Minibinder variants against a rhodanese-related sulfurtransferase

The target is a rhodanese-related sulfurtransferase from Saprospirales.

Target sequence: MQESPPSCPIPRWQLLKQELKNVGPEEFDHLRAAAEKGTLIDVRSEAEYGDFHLEGARNINYLGPNFLEEMDRLDPDKTYLVYCRSGRRSVRACTLMKNAGLKNLVHLDGGINAYAE

Starting binder sequence: SKDEEKLEKKERKLDNIGLDVAKKNYSEKEVRKILKKQIKILRKIKKIAKKMGIAIREEALIYFRFIVRLLARKTPELRKELLEKGEKVMKEVQ

The two are predicted to dock like this:
Amino acid sequence: MQESPPSCPIPRWQLLKQELKNVGPEEFDHLRAAAEKGTLIDVRSEAEYGDFHLEGARNINYLGPNFLEEMDRLDPDKTYLVYCRSGRRSVRACTLMKNAGLKNLVHLDGGINAYAE
Amino acid sequence: SKDEEKLEKKERKLDNIGLDVAKKNYSEKEVRKILKKQIKILRKIKKIAKKMGIAIREEALIYFRFIVRLLARKTPELRKELLEKGEKVMKEVQ
Repeated sequence: MQESPPSCPIPRWQLLKQELKNVGPEEFDHLRAAAEKGTLIDVRSEAEYGDFHLEGARNINYLGPNFLEEMDRLDPDKTYLVYCRSGRRSVRACTLMKNAGLKNLVHLDGGINAYAE
Repeated sequence: SKDEEKLEKKERKLDNIGLDVAKKNYSEKEVRKILKKQIKILRKIKKIAKKMGIAIREEALIYFRFIVRLLARKTPELRKELLEKGEKVMKEVQ
């Protein structure tokens, strides 16, 4: 074996991330500047969203009881840009959205935290 | 610490269940079995967290909801049952 994996197993959310279109903050900003109204999705809590969120973001709390109902109302022909704080919630949110038939998803790799780089 | 290692191991077990659920289709009987299994694991996580004097960590809640929601999407005939039971357990452990 030329290289071994890290001593800890790769977290499952990172495995799920590999199935997504992941972009950094610069590309995410480019895409959201051209995005349709209502297609930038913040999946953080209401409190986090209320404290600060990306301009134009719609809050659909991943941990909220109505997440699946909100996904069902989304237009499957649109492109959605999805983020959370660090990427963990948004990766799982994107996986659920993809399984629901939403095919055009863009995930902010590293979440809002990536902007602090 | 031993308790922190146990906690992380249980949280990883939930995460692994989520990946398995994402990849496979299940009968209604199997879905109910998976729900029982993950509820048992979440309750164990709560017990360990309580012993350590901390609240249940967000990671465990994310893993649990992911599993419930994915099962509900894949098994529409059980959707209401899965979501209601899932939310009841989420309230119990928080």

All structures and binding effects here are computed, not measured, and may be mistaken.

Round 1 applies D15Y/E59K to the starting design and is predicted to diminish binding greatly. In the binder, D15 on helix 1 pairs with target R92 and hydrogen-bonds to the backbone of target R12, while E59 on helix 3 pairs with target R88. The variant has no reliable pose. Removing acids that face arginines probably hurts, though the two effects cannot be separated. The starting design remains the current lead.

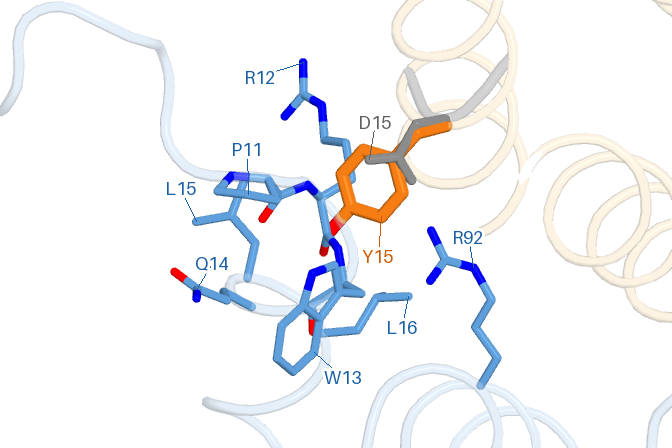
D15Y overlaid on the earlier pose near target R12, W13 and R92, with the old side chain gray, the new one orange and target residues blue. Only one of the repeated predictions is pictured each time, with dashes for its possible hydrogen bonds; the text follows the consensus of the predictions, so the two can differ.

Round 2, F66E, is expected to give a weaker binder and is dropped. F66 on binder helix 3 rests against target L16, R92, T95 and L96. The glutamate variant cannot be placed with confidence, plausibly because a charge is costly to bury among these mostly nonpolar surfaces.

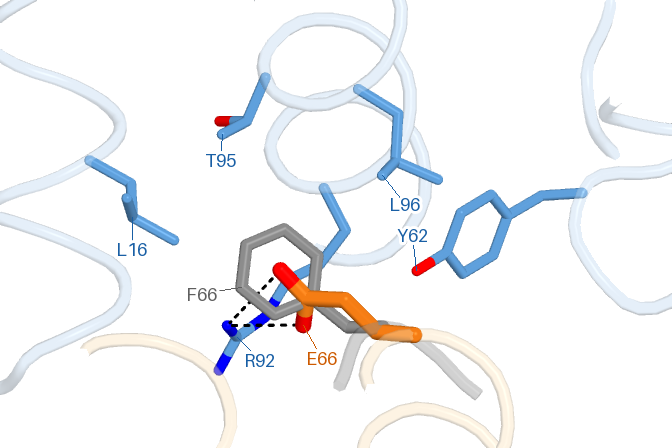
F66E among target L16, Y62, R92, T95 and L96.

In round 3, Y63N is predicted to boost binding and joins the current lead. The tyrosine on binder helix 3 lies against target R92, which the asparagine only grazes. Binder E59 gains a salt bridge to R92 and binder E58 one to target R85, while binder N16 stops packing against target R12. The smaller side chain may free the target's R92 to pair with an acid.

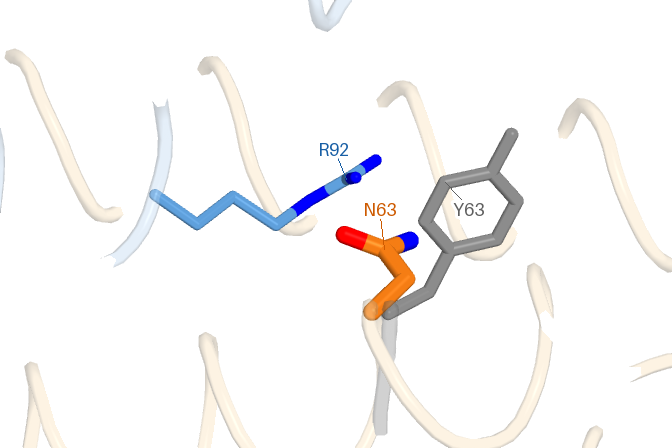
Y63N beside target R92.

Round 4 tries L70Y, which leaves predicted binding about the same. Either residue on binder helix 3 contacts target L96 and N99. Tyrosine adds a hydrogen bond to N99, perhaps merely replacing one to water. Leucine stays.

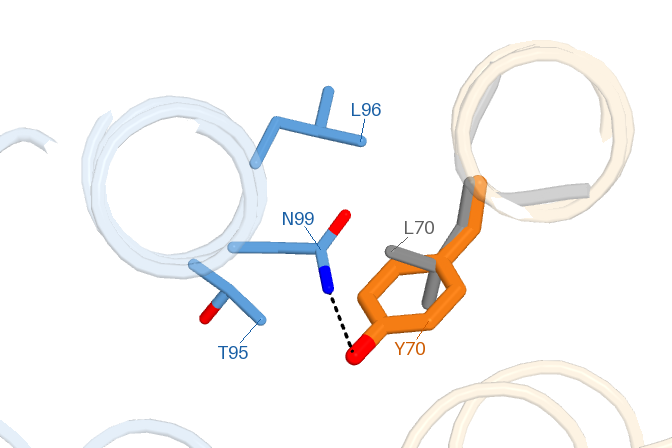
L70Y near target T95, L96 and N99.

E59D, in round 5, has little predicted effect and is not kept. The shorter acid preserves the salt bridges to target R88 and R92, suggesting that charge matters more here than reach.

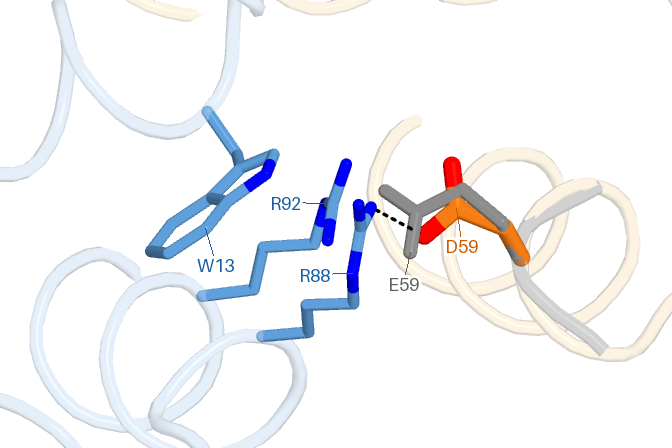
E59D with target W13, R88 and R92.

Round 6 combines N16W/F66E and is expected to yield a much weaker binder, so neither is kept. The pair removes the helix 1 asparagine that hydrogen-bonds to target R12 along with the binder's F66 ring, and no dependable pose emerges. F66E was already unfavorable alone, and the tryptophan's share is uncertain.

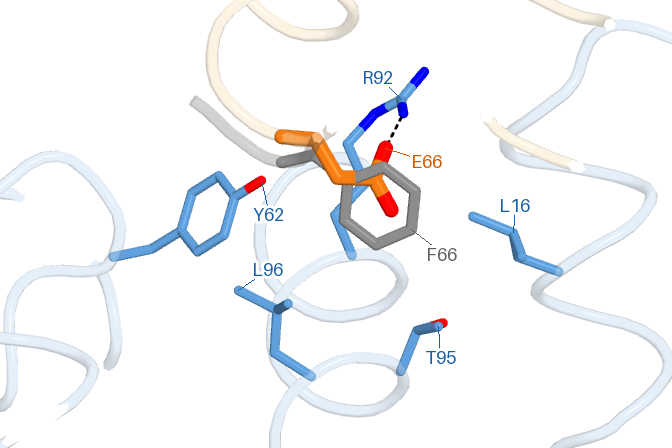
F66E surrounded by target L16, Y62, R92, T95 and L96.

Round 7, N16D, is predicted to be neutral. The hydrogen bond to target R12 becomes a salt bridge, but binder E58 loses its bridge to target R85, possibly offsetting any gain. The current lead keeps asparagine.

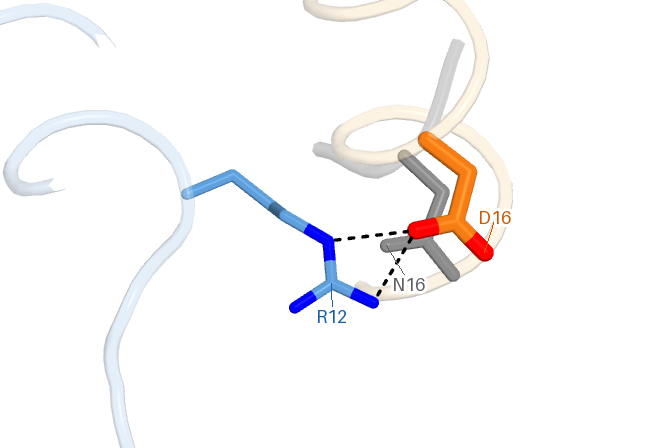
N16D next to target R12.

With I62V in round 8, predicted binding diminishes sharply, and isoleucine stays. On binder helix 3, I62 fits against target Y62, R89 and R92, whereas valine contacts target Y62 and L63. Backbone hydrogen bonds to Y62 disappear, as do salt bridges to target R85 and R88. The extra carbon of isoleucine seems to help seat this whole stretch of helix.

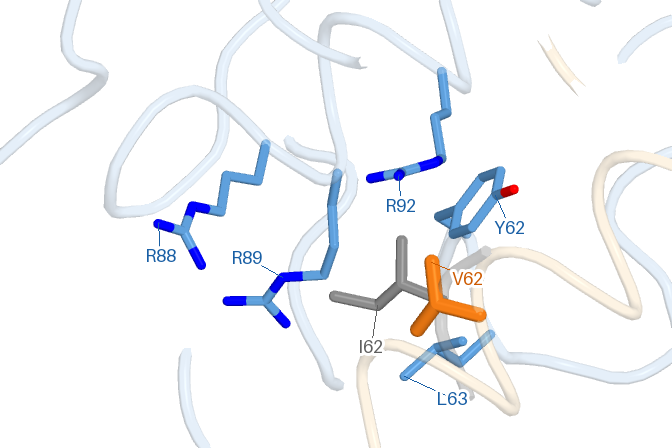
I62V amid target Y62, L63, R88, R89 and R92.

Round 9 tests F66Q, expected to be a far weaker binder and set aside. No trustworthy pose is found. Since glutamine is neutral, charge alone cannot explain the results at this position, and losing the ring's packing against target L16 and L96 is a likelier common cause.

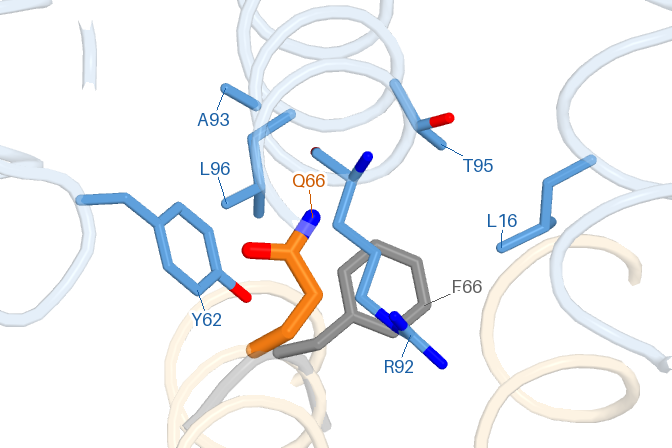
F66Q overlaid on the earlier pose near target L16, R92, T95 and L96.

Round 10 tests L19Y, which is predicted to boost binding greatly and enters the current lead. On binder helix 1, tyrosine meets the same target residues as leucine: R12, L15 and L16. Its broad ring may cover them more fully. Elsewhere, binder D15 gains a hydrogen bond to the backbone of target W13, binder K23 pairs with target E19, and binder E58 contacts target L63, although binder N16 loses its hydrogen bond to target R12.

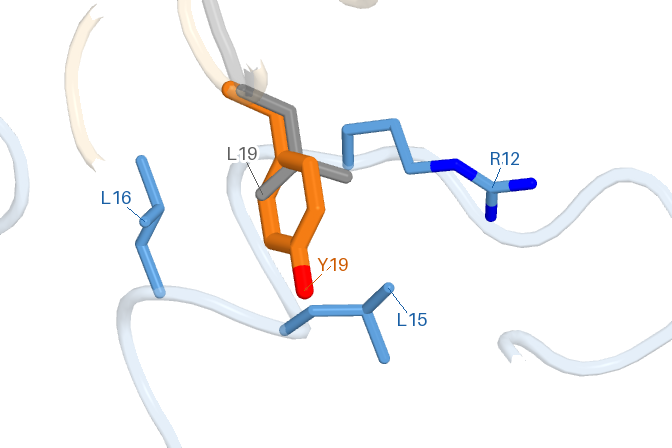
L19Y against target R12, L15 and L16.

In round 11, I62K is expected to make a much weaker binder and is discarded. Lysine contacts only target L63, giving up Y62, R89 and R92, and binder E59 loses its bridge to target R88. A positive charge probably suits these arginines poorly, while the valine result suggests that shape matters too.

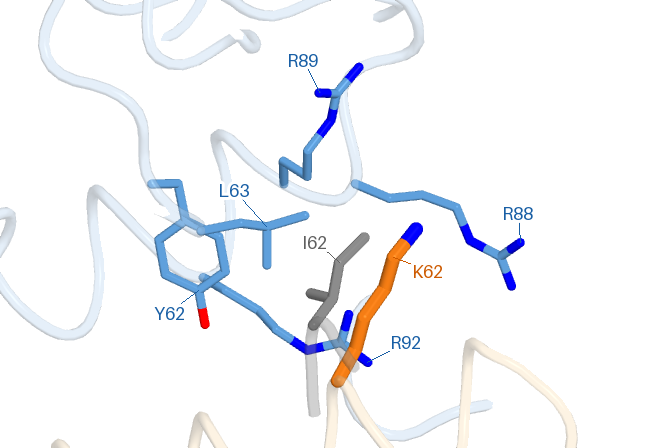
I62K near target Y62, L63, R88, R89 and R92.

F66M, in round 12, is predicted to diminish binding severely, so phenylalanine stays. Methionine is nonpolar, yet this variant also lacks a reliable pose. The site between target L16, R92, T95 and L96 appears to need the ring's bulk and shape as well as its hydrophobicity.

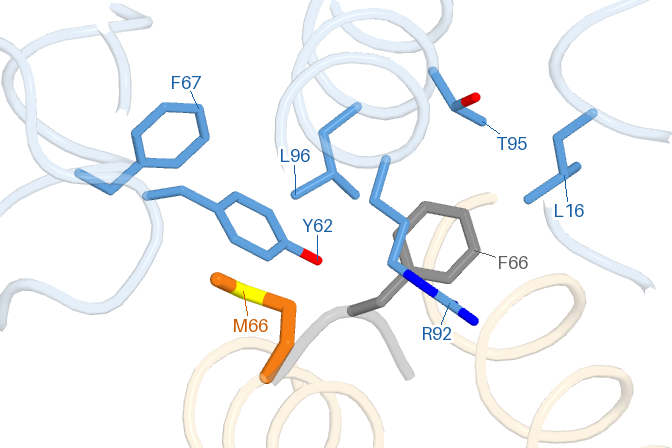
F66M among target L16, Y62, R92, T95 and L96.

Round 13 brings K23T, with essentially no predicted change, and lysine is retained. Threonine on binder helix 1 gives up the salt bridge to target E19 and makes no lasting contact, so that bridge seems to contribute little.

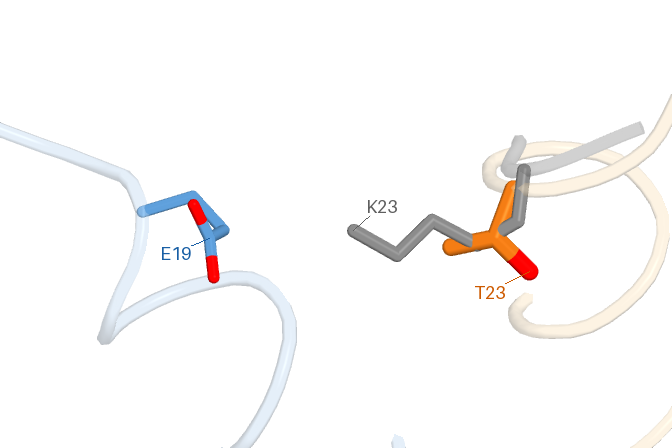
K23T opposite target E19.

Round 14 pairs R65A/R73I. The variant is expected to be a stronger binder and becomes the current lead. Both positions lie on binder helix 3. A65 gives up arginine's packing and backbone hydrogen bond with target L63 and only brushes target Y62. I73 loses a salt bridge to target D72 but keeps target L68 and A100 and adds M71, L96 and N99. Binder E58 also pairs with target R89, and binder I62 reaches target L63. Wider nonpolar contact may explain the gain, but neither mutation is tested alone.

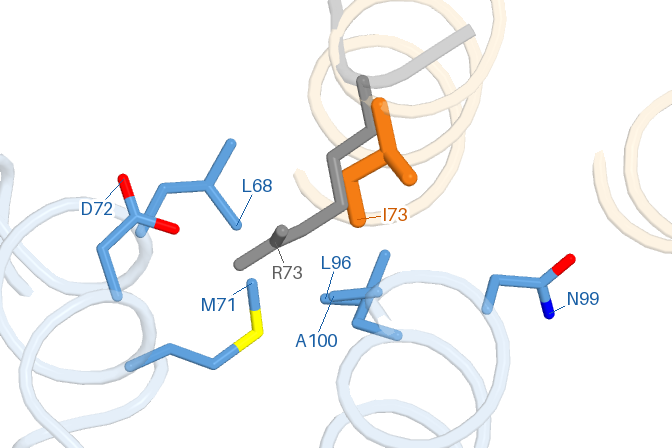
R73I with target L68, M71, D72, L96, N99 and A100.

Round 15, K74E, leaves predicted binding level and is not adopted. Either side chain on binder helix 3 only skims target N99, which may be why reversing the charge is tolerated.

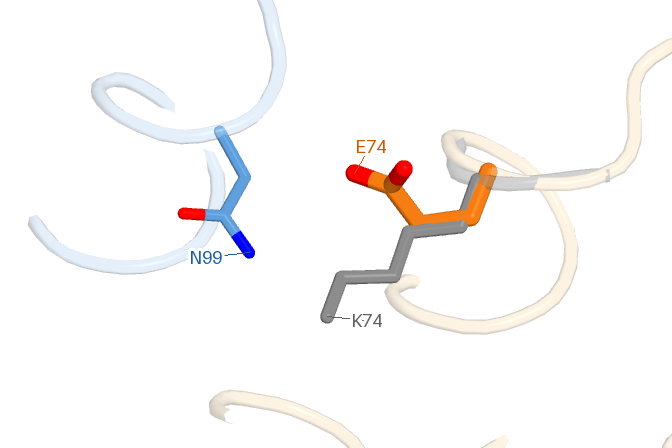
K74E beside target N99.

In round 16, R69K is expected to bind about as well as the current lead, which stands. R69 on binder helix 3 hydrogen-bonds to the backbone of target Y62 and G64 and lies along target F67, L68 and L96. Lysine, similarly long and positive, keeps all of these except the G64 bond.

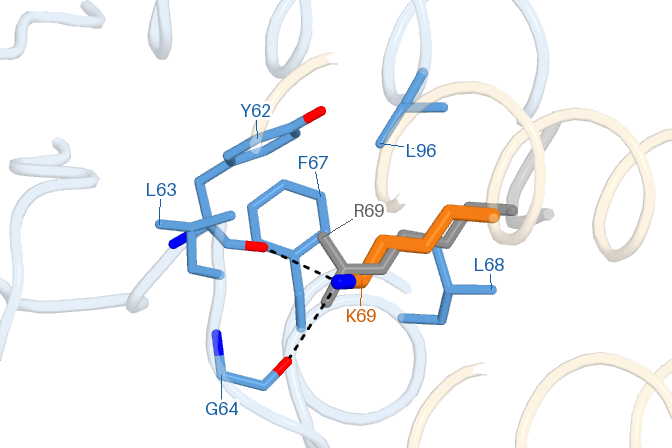
R69K near target Y62, G64, F67, L68 and L96.

R69S follows in round 17, with no appreciable change in predicted binding, and is not kept. Serine retains contact with target L68 and L96 but loses target F67 and the backbone hydrogen bonds, which therefore look dispensable.

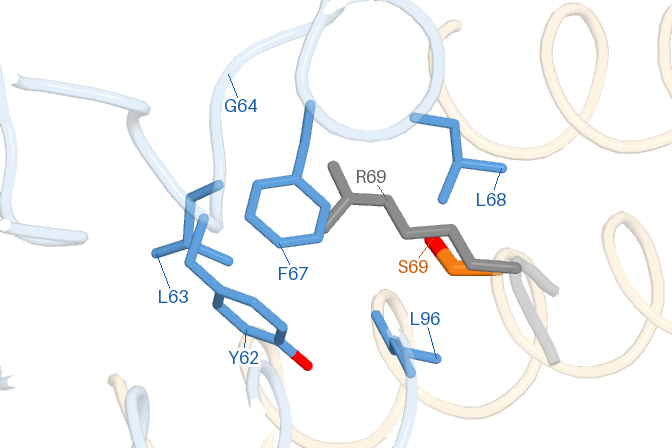
R69S alongside target Y62, G64, F67, L68 and L96.

Round 18 tries K9V and is predicted to be neutral. Neither residue on binder helix 1 makes a persistent target contact, and binder E58 loses its bridge to target R89 at no evident cost. Lysine stays.

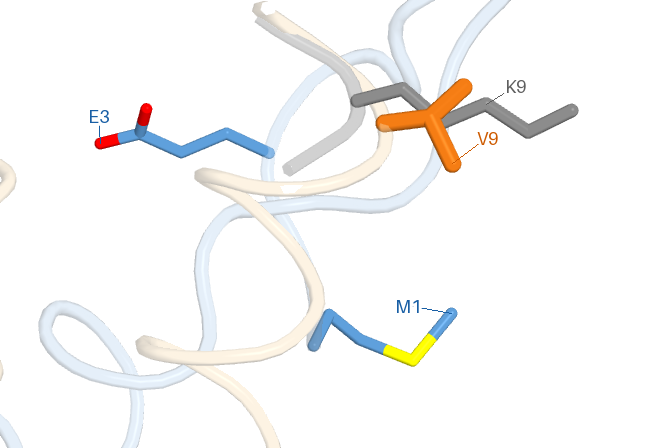
K9V with target M1 and E3.

For R69D in round 19, predicted binding is about unchanged, and arginine remains. Aspartate keeps contact with target L68 and L96 but loses target F67 and the backbone bonds, while binder E58 and E87 part from target L63 and P65, respectively. The contacts do not explain why these losses cost so little.

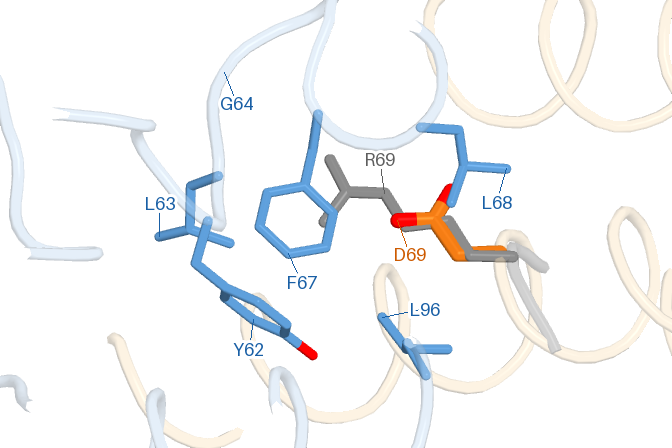
R69D amid target Y62, G64, F67, L68 and L96.

The best design overall comes from round 14. It carries L19Y/Y63N/R65A/R73I and is expected to be a much stronger binder than the start.

Final binder sequence: SKDEEKLEKKERKLDNIGYDVAKKNYSEKEVRKILKKQIKILRKIKKIAKKMGIAIREEALINFAFIVRLLAIKTPELRKELLEKGEKVMKEVQ

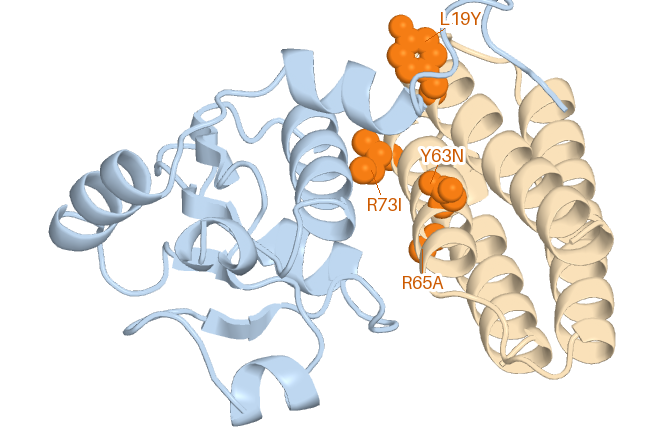
The final complex, with the target pale blue, the binder pale orange and side chains that differ from the start as orange spheres.

The predictions favor a binder anchored by closely fitted side chains: phenylalanine at 66 against target L16, R92, T95 and L96, isoleucine at 62 against target Y62, R89 and R92, and tyrosine at 19 over target R12, L15 and L16. Around these anchors, they favor acids at binder positions 15 and 59 facing the target's arginines, with either acid serving at 59, and asparagine over tyrosine at 63. Alanine at 65 and isoleucine at 73 are favored as a pair, the latter covering target L68, M71 and L96.

Binder positions 9, 23, 69, 70 and 74 tolerate the substitutions tried, as does 16 with aspartate, so an individual hydrogen bond or salt bridge is a poor guide to predicted strength. The changes to avoid are stripping the acids from 15 and 59 together and replacing binder I62 or F66, where even the nonpolar substitutes, valine and methionine respectively, are predicted to diminish binding greatly.